The target is a VOC family protein from Demequina.

Target sequence: MASVATYLNFDGNCLEAFEFYKGIFGGEFLGEPMRMGDVPPSPGMPPLAPGEAERIMHVALETVAGHQIMGSDTMPSMGHVLRPGNTTYINLMVDTEEEARDLFTALSDGGEVEMPPTPMFWGDLYSAFTDRFQIQWMVIAPLEEELGHS

Starting nanobody binder, numbered sequentially along the chain: DVQLVESGGGLVQAGGSLRVSCAASGRTSSILIMGWFRQAPGKEREFVAAIFPLQGYPYYADSVKGRFTISRDSAKNTVYLQMNSLKPEDTAVYYCAAFVERRGGSRTFKEGFDYWGQGTQVTVSS

Computed backbone of the complex, before any changes:
Amino acid sequence: MASVATYLNFDGNCLEAFEFYKGIFGGEFLGEPMRMGDVPPSPGMPPLAPGEAERIMHVALETVAGHQIMGSDTMPSMGHVLRPGNTTYINLMVDTEEEARDLFTALSDGGEVEMPPTPMFWGDLYSAFTDRFQIQWMVIAPLEEELGHS
Amino acid sequence: DVQLVESGGGLVQAGGSLRVSCAASGRTSSILIMGWFRQAPGKEREFVAAIFPLQGYPYYADSVKGRFTISRDSAKNTVYLQMNSLKPEDTAVYYCAAFVERRGGSRTFKEGFDYWGQGTQVTVSS
């Protein structure tokens, strides 16, 4: 069965980020977080740079509606370089305004708000922000409808 | 389980090139790293190159940097090792290996990787 997940990259703080997300979305990691230091050394294998043994090779967490986020840290000794950009957001579409405001408050804490939860003319409560780990999010819920709407 | 099958070994003159491949089957979604090791007669098995299949990041032993290139075909669950500028000291049995996601278990430091192919012989004549 085919599926889609979101893969996130970090520069050494992947586990901190995923513990933060776990506290917000709930549940447990899907499998054990795997560290580069869990790979035993072998003859000929390049040594890890200081601190690289603690860097995350893989971690996964379920968020809303069964969608998984996955993550890893870069390995500077392998020449990995992050280039944060502004072209991608994770869009959380939730059922209620209360749920949207709660997720916004929790995820945006320590980050940079682009737009606070705002009623939009197309009928959604909308927010957008970058979290403290440089991940960009939108959180959206339908606005409460008045009786007799068309 | 994961099964690994190597192919492409053979005899080649020094300075020549050869490409070996490793096809993975079974529970391949659990693979975090695929790589190549080699063992010459009378020597311990040594690391050659590896790749993180999801991220595509390669890394190499110093002895092969600039001469060997590891790559993958994710659609076929296959990893390739392109070996250029071959030297007689590259003569060895080349083994494919996979390191897989852990689910709370432990393991010894004996081999480093969880699954291994049966190996393919590469012989470089002078």

All structures and binding effects described here are predicted by computation, and none has been measured.

The first variant combines the swaps Y57W in CDR2 and K110R in CDR3, and ranks better than the starting design. Binder Y57 rests against target H80, whereas the larger tryptophan also reaches target N9 and T74. R110 only grazes target M34 and P40, so the indole is the likelier contributor, although neither swap is isolated. This variant becomes the current lead.

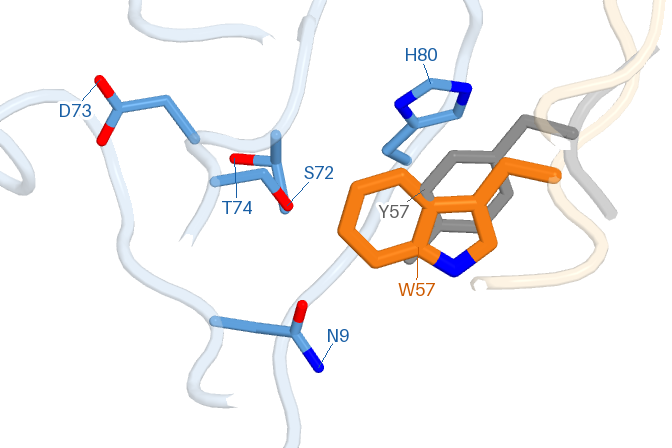
Binder swap Y57W, with the old side chain gray, the new one orange, and target N9, S72, D73, T74 and H80 blue. The close-ups each come from a single predicted structure, whose polar contacts are dashed; the description keeps to bonds found in a majority of the models.

With P58T in CDR2 and R103P in CDR3, the modelled interface improves. Binder P58 lightly brushes target M78 and H80, as R103 does target L30, and neither replacement makes a lasting contact. The benefit may be indirect, through loop shape, since binder F52, L54 and W57 now meet target M36, H58 and S72, respectively. Both swaps are kept.

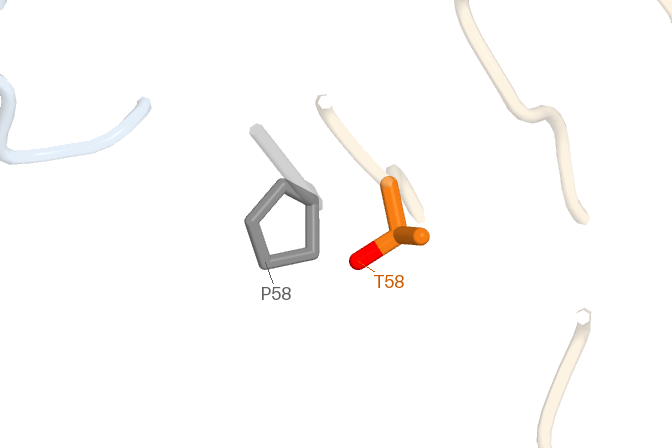
Binder swap P58T, with no target residue near enough to show.

Pairing F52M in CDR2 with S106K in CDR3 gives much lower predicted affinity. Binder F52 sits among target M36, M57 and M78, but methionine retains only M36. Position 106 skims target E32 either way. Losing a flat aromatic face against these methionines probably explains the drop, and the current lead stands.

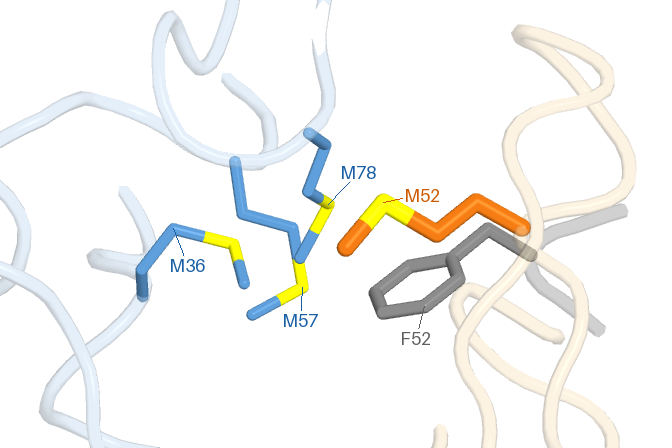
Binder swap F52M beside target M36, M57 and M78.

The CDR3 swap E111D leaves the ranking essentially unchanged. Either acid makes only glancing contact with target P40, so side-chain length seems to matter little here. The swap is not retained.

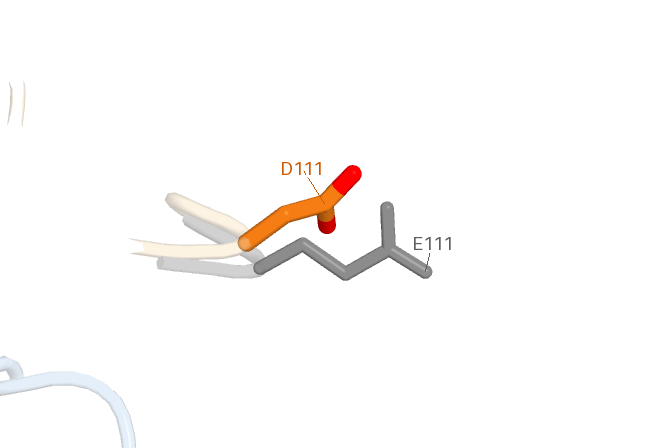
Binder swap E111D, with no target residue within drawing distance.

G104P, also in CDR3, is computed to be favorable. The glycine just skirts target E32, while proline lies against target G31. Nearby, binder R102 gains a backbone hydrogen bond with target E32 and contact with M34, and binder R107 forms a salt bridge with that same glutamate. Proline may steady CDR3 in a shape that suits this target loop. It joins the current lead.

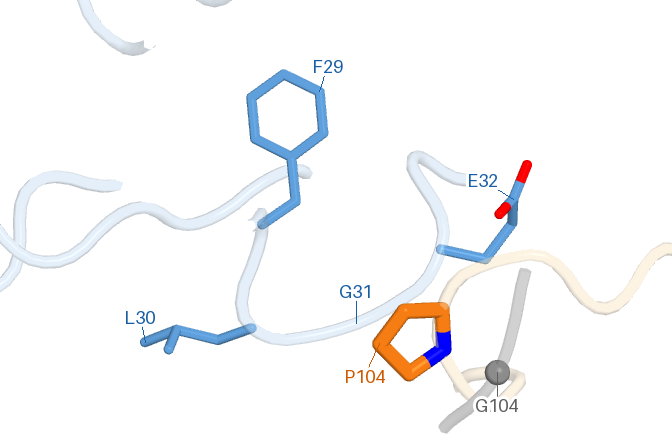
Binder swap G104P alongside target F29, L30, G31 and E32.

A variant carrying F52L and the reversion P104G ranks far worse. Leucine gives up the ring's contacts with target M36 and M78 and scarcely reaches M57, while glycine lets go of target G31. The reversion undoes a favorable swap, so the cost cannot be assigned to leucine alone. Neither is adopted.

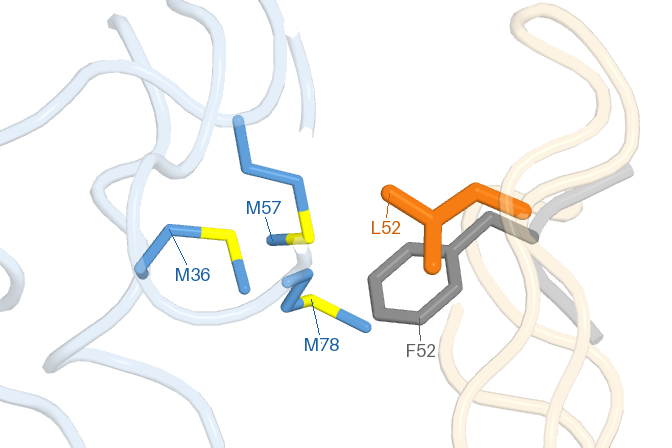
Binder swap F52L near target M36, M57 and M78.

On its own, W57Y is inferior to the current lead by the score. Tyrosine preserves the contacts with target M75, M78 and H80 but not with S72. The broader indole appears to cover this patch more fully, and W57 stays.

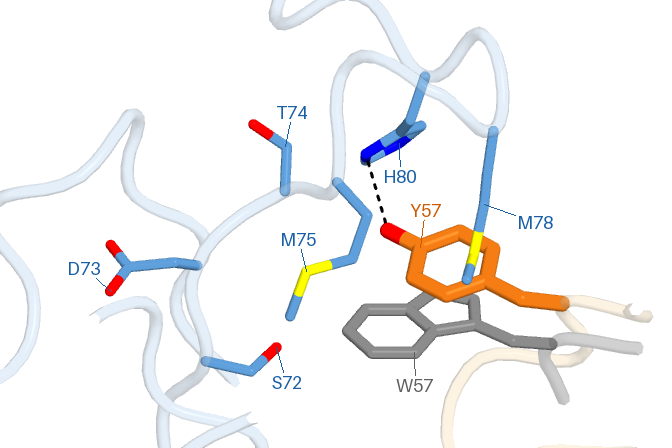
Binder swap W57Y with target S72, D73, T74, M75, M78 and H80.

When F52W and W57E are made together, predicted affinity is far lower. The variant cannot be placed reliably on the target, so no new contacts are available to explain the result. Tryptophan might crowd the target methionines, and glutamate would put a charge where an aromatic surface had been. Both swaps are discarded.

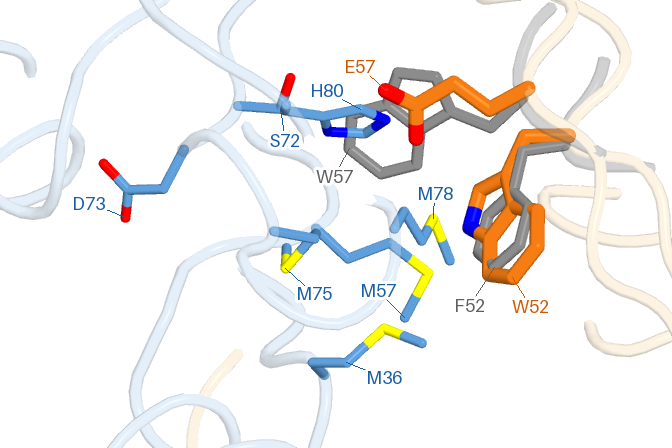
Binder swaps W57E and F52W, overlaid on the earlier design's pose, near target M36, M57, S72, M75, M78 and H80.

Combining W57Y with F113W in CDR3 is computed to be unfavorable. Tyrosine again loses target S72, while the larger ring at 113 meets the same target residues as phenylalanine, V39 and P40. The extra bulk evidently does not compensate for the tyrosine, and the current lead is unchanged.

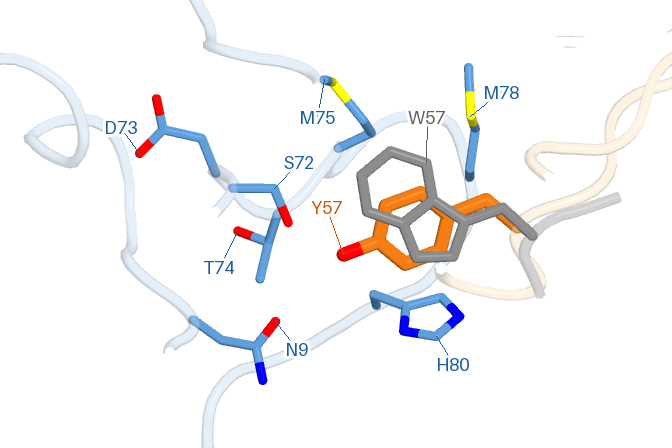
Binder swap W57Y among target residues including N9, S72, M75, M78 and H80.

Y59M in CDR2 together with P104T in CDR3 yields higher predicted affinity. Methionine gives up the tyrosine's hydrogen bond to the backbone of target P46, but remains against P46 and M78 and adds target M45, a nonpolar setting suited to its flexible chain. Threonine stays against target G31 and hydrogen bonds to the target backbone at F29 and G31, which a proline side chain cannot do. Either swap could account for the gain, and both are carried forward.

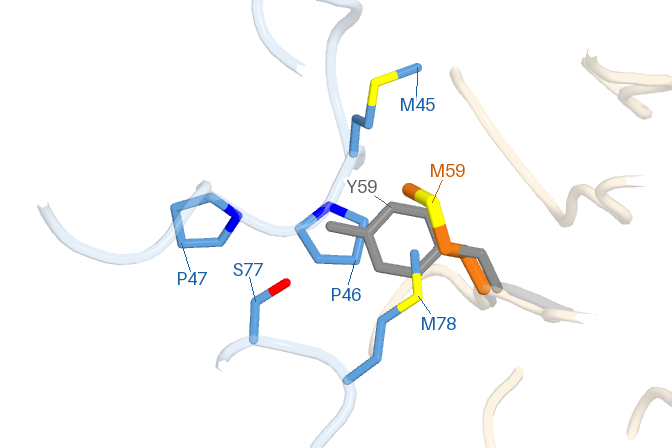
Binder swap Y59M next to target M45, P46, P47, S77 and M78.

The modelled interface deteriorates with R102P in CDR3. Contact with target M34 survives, but the backbone hydrogen bond with target E32 disappears, as does the bond from binder T104 to target F29. Proline lacks an amide hydrogen and restricts the backbone, either of which could disturb the pairing of these loops. R102 is retained.

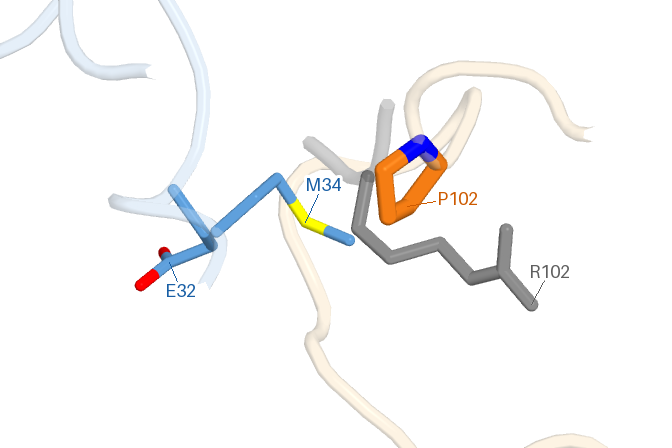
Binder swap R102P facing target E32 and M34.

W57Y, now made alongside binder M59 and T104, ranks far worse than the current lead. Tyrosine gains a hydrogen bond to the backbone of target M75 but again loses S72. Binder Q55, M59 and F109 also lose their packing against target Y7, M45 and M34, respectively. The added polar contact apparently cannot replace the fit of the indole, and the swap is dropped.

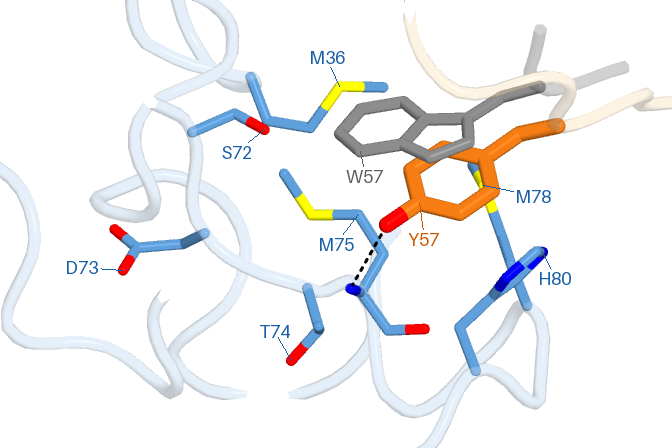
Binder swap W57Y surrounded by target residues including M36, S72, M75, M78 and H80.

The CDR1 swaps L32F and I33L are computed to be strongly unfavorable together. Binder position 32 still meets target M34 and H58, and position 33 still meets target V39, but both lose target M57. All these binder side chains are hydrophobic, which suggests that shape matters here. L32 and I33 remain.

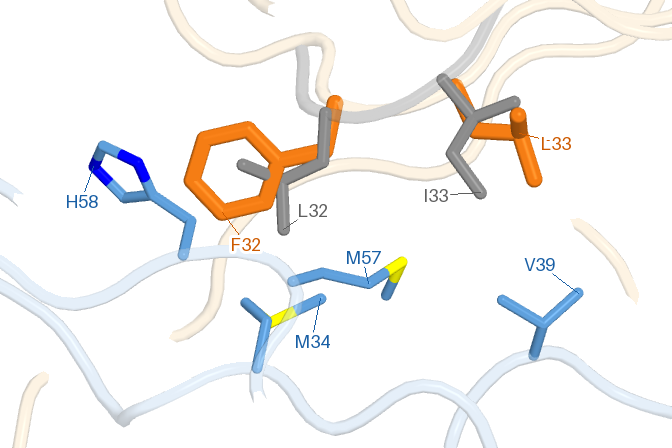
Binder swaps L32F and I33L with target M34, V39, M57 and H58.

A variant with F52I and F113K is far inferior by the score. In the current lead, F52 engages the target methionines and F113 covers target V39 and P40, but the variant's placement is too uncertain to compare contacts. Removing both rings and bringing a charge to a nonpolar patch is a plausible cause. Neither swap is kept.

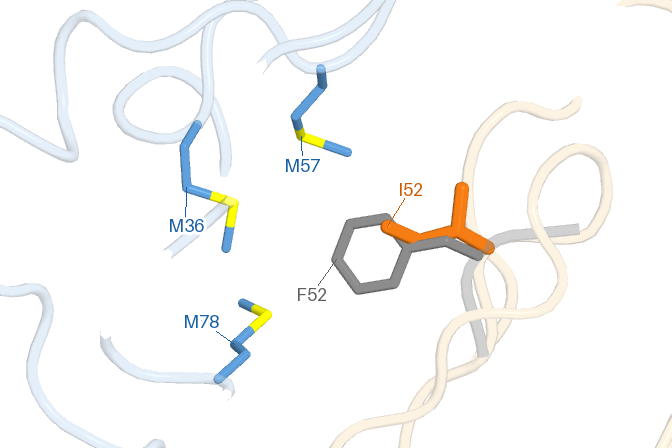
Binder swap F52I shown with target M36, M57 and M78.

Predicted affinity is lower with Q55L in CDR2. Glutamine lies against target Y7 and hydrogen bonds to it and to the backbone of target M57. Leucine maintains only the nonpolar contact with Y7, so this site appears to reward a polar tip. Q55 stays.

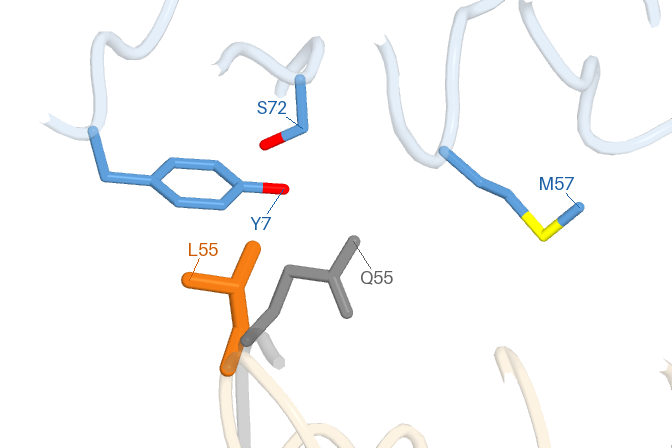
Binder swap Q55L near target Y7, M57 and S72.

Introducing T104D and E111D into CDR3 gives a variant that ranks worse. Aspartate at 104 loses the threonine's hold on target F29 and G31, and binder R102 loses its bond to target E32 and contact with M34. Position 111 remains peripheral, near target P40. Because E111D alone is neutral in an earlier background, T104D is the probable cause, perhaps because a carboxylate cannot donate hydrogen bonds and is repelled by target E32. The pair is set aside.

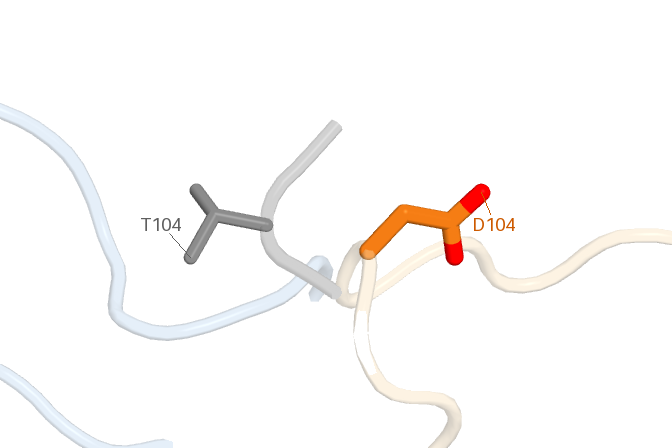
Binder swap T104D, with the old binder overlaid on the new pose and no target residue close enough to draw.

The best design overall carries Y57W, P58T, Y59M, R103P, G104T and K110R. It ranks far better than the starting nanobody, and its interface is predicted with confidence.

Final sequence: DVQLVESGGGLVQAGGSLRVSCAASGRTSSILIMGWFRQAPGKEREFVAAIFPLQGWTMYADSVKGRFTISRDSAKNTVYLQMNSLKPEDTAVYYCAAFVERPTGSRTFREGFDYWGQGTQVTVSS

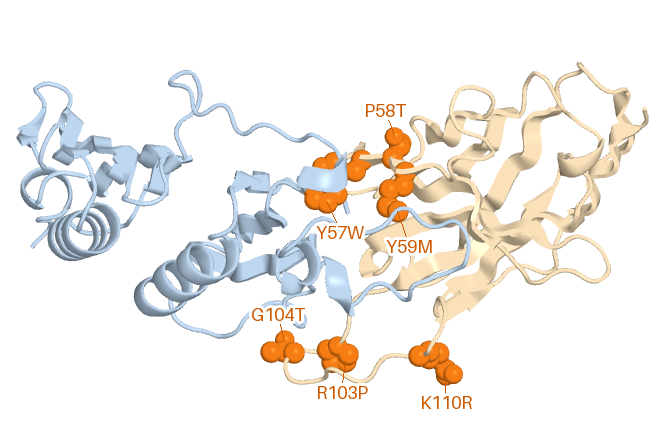
The whole final complex, with the target pale blue, the binder pale orange and side chains that differ from the start as orange spheres.

The predictions favor a binder that fits closely over this target's methionine-rich surface. In CDR2, that means phenylalanine at 52 against target M36, M57 and M78, and tryptophan at 57 spanning target S72, M75, M78 and H80. Methionine at 59 suits target M45 and P46, although its effect is not isolated. Binder L32, I33, F99 and F113 extend the nonpolar cover across target M34, V39, P40 and M57, while framework F47 lies along the target loop from P43 to P46.

The favored polar contacts come from binder Q55 to target Y7 and the M57 backbone, and from CDR3 to the target loop from F29 to E32. There, the models prefer a backbone able to hydrogen bond at binder 102 and a compact, uncharged side chain such as threonine or proline at 104, with binder R107 pairing with target E32 and D38. They disfavor tyrosine at binder 57, leucine at 55, proline at 102 and probably aspartate at 104. Replacing F52, reshaping 32 and 33, or placing a charge at 57 or 113 also looks costly, though that evidence comes only from paired swaps.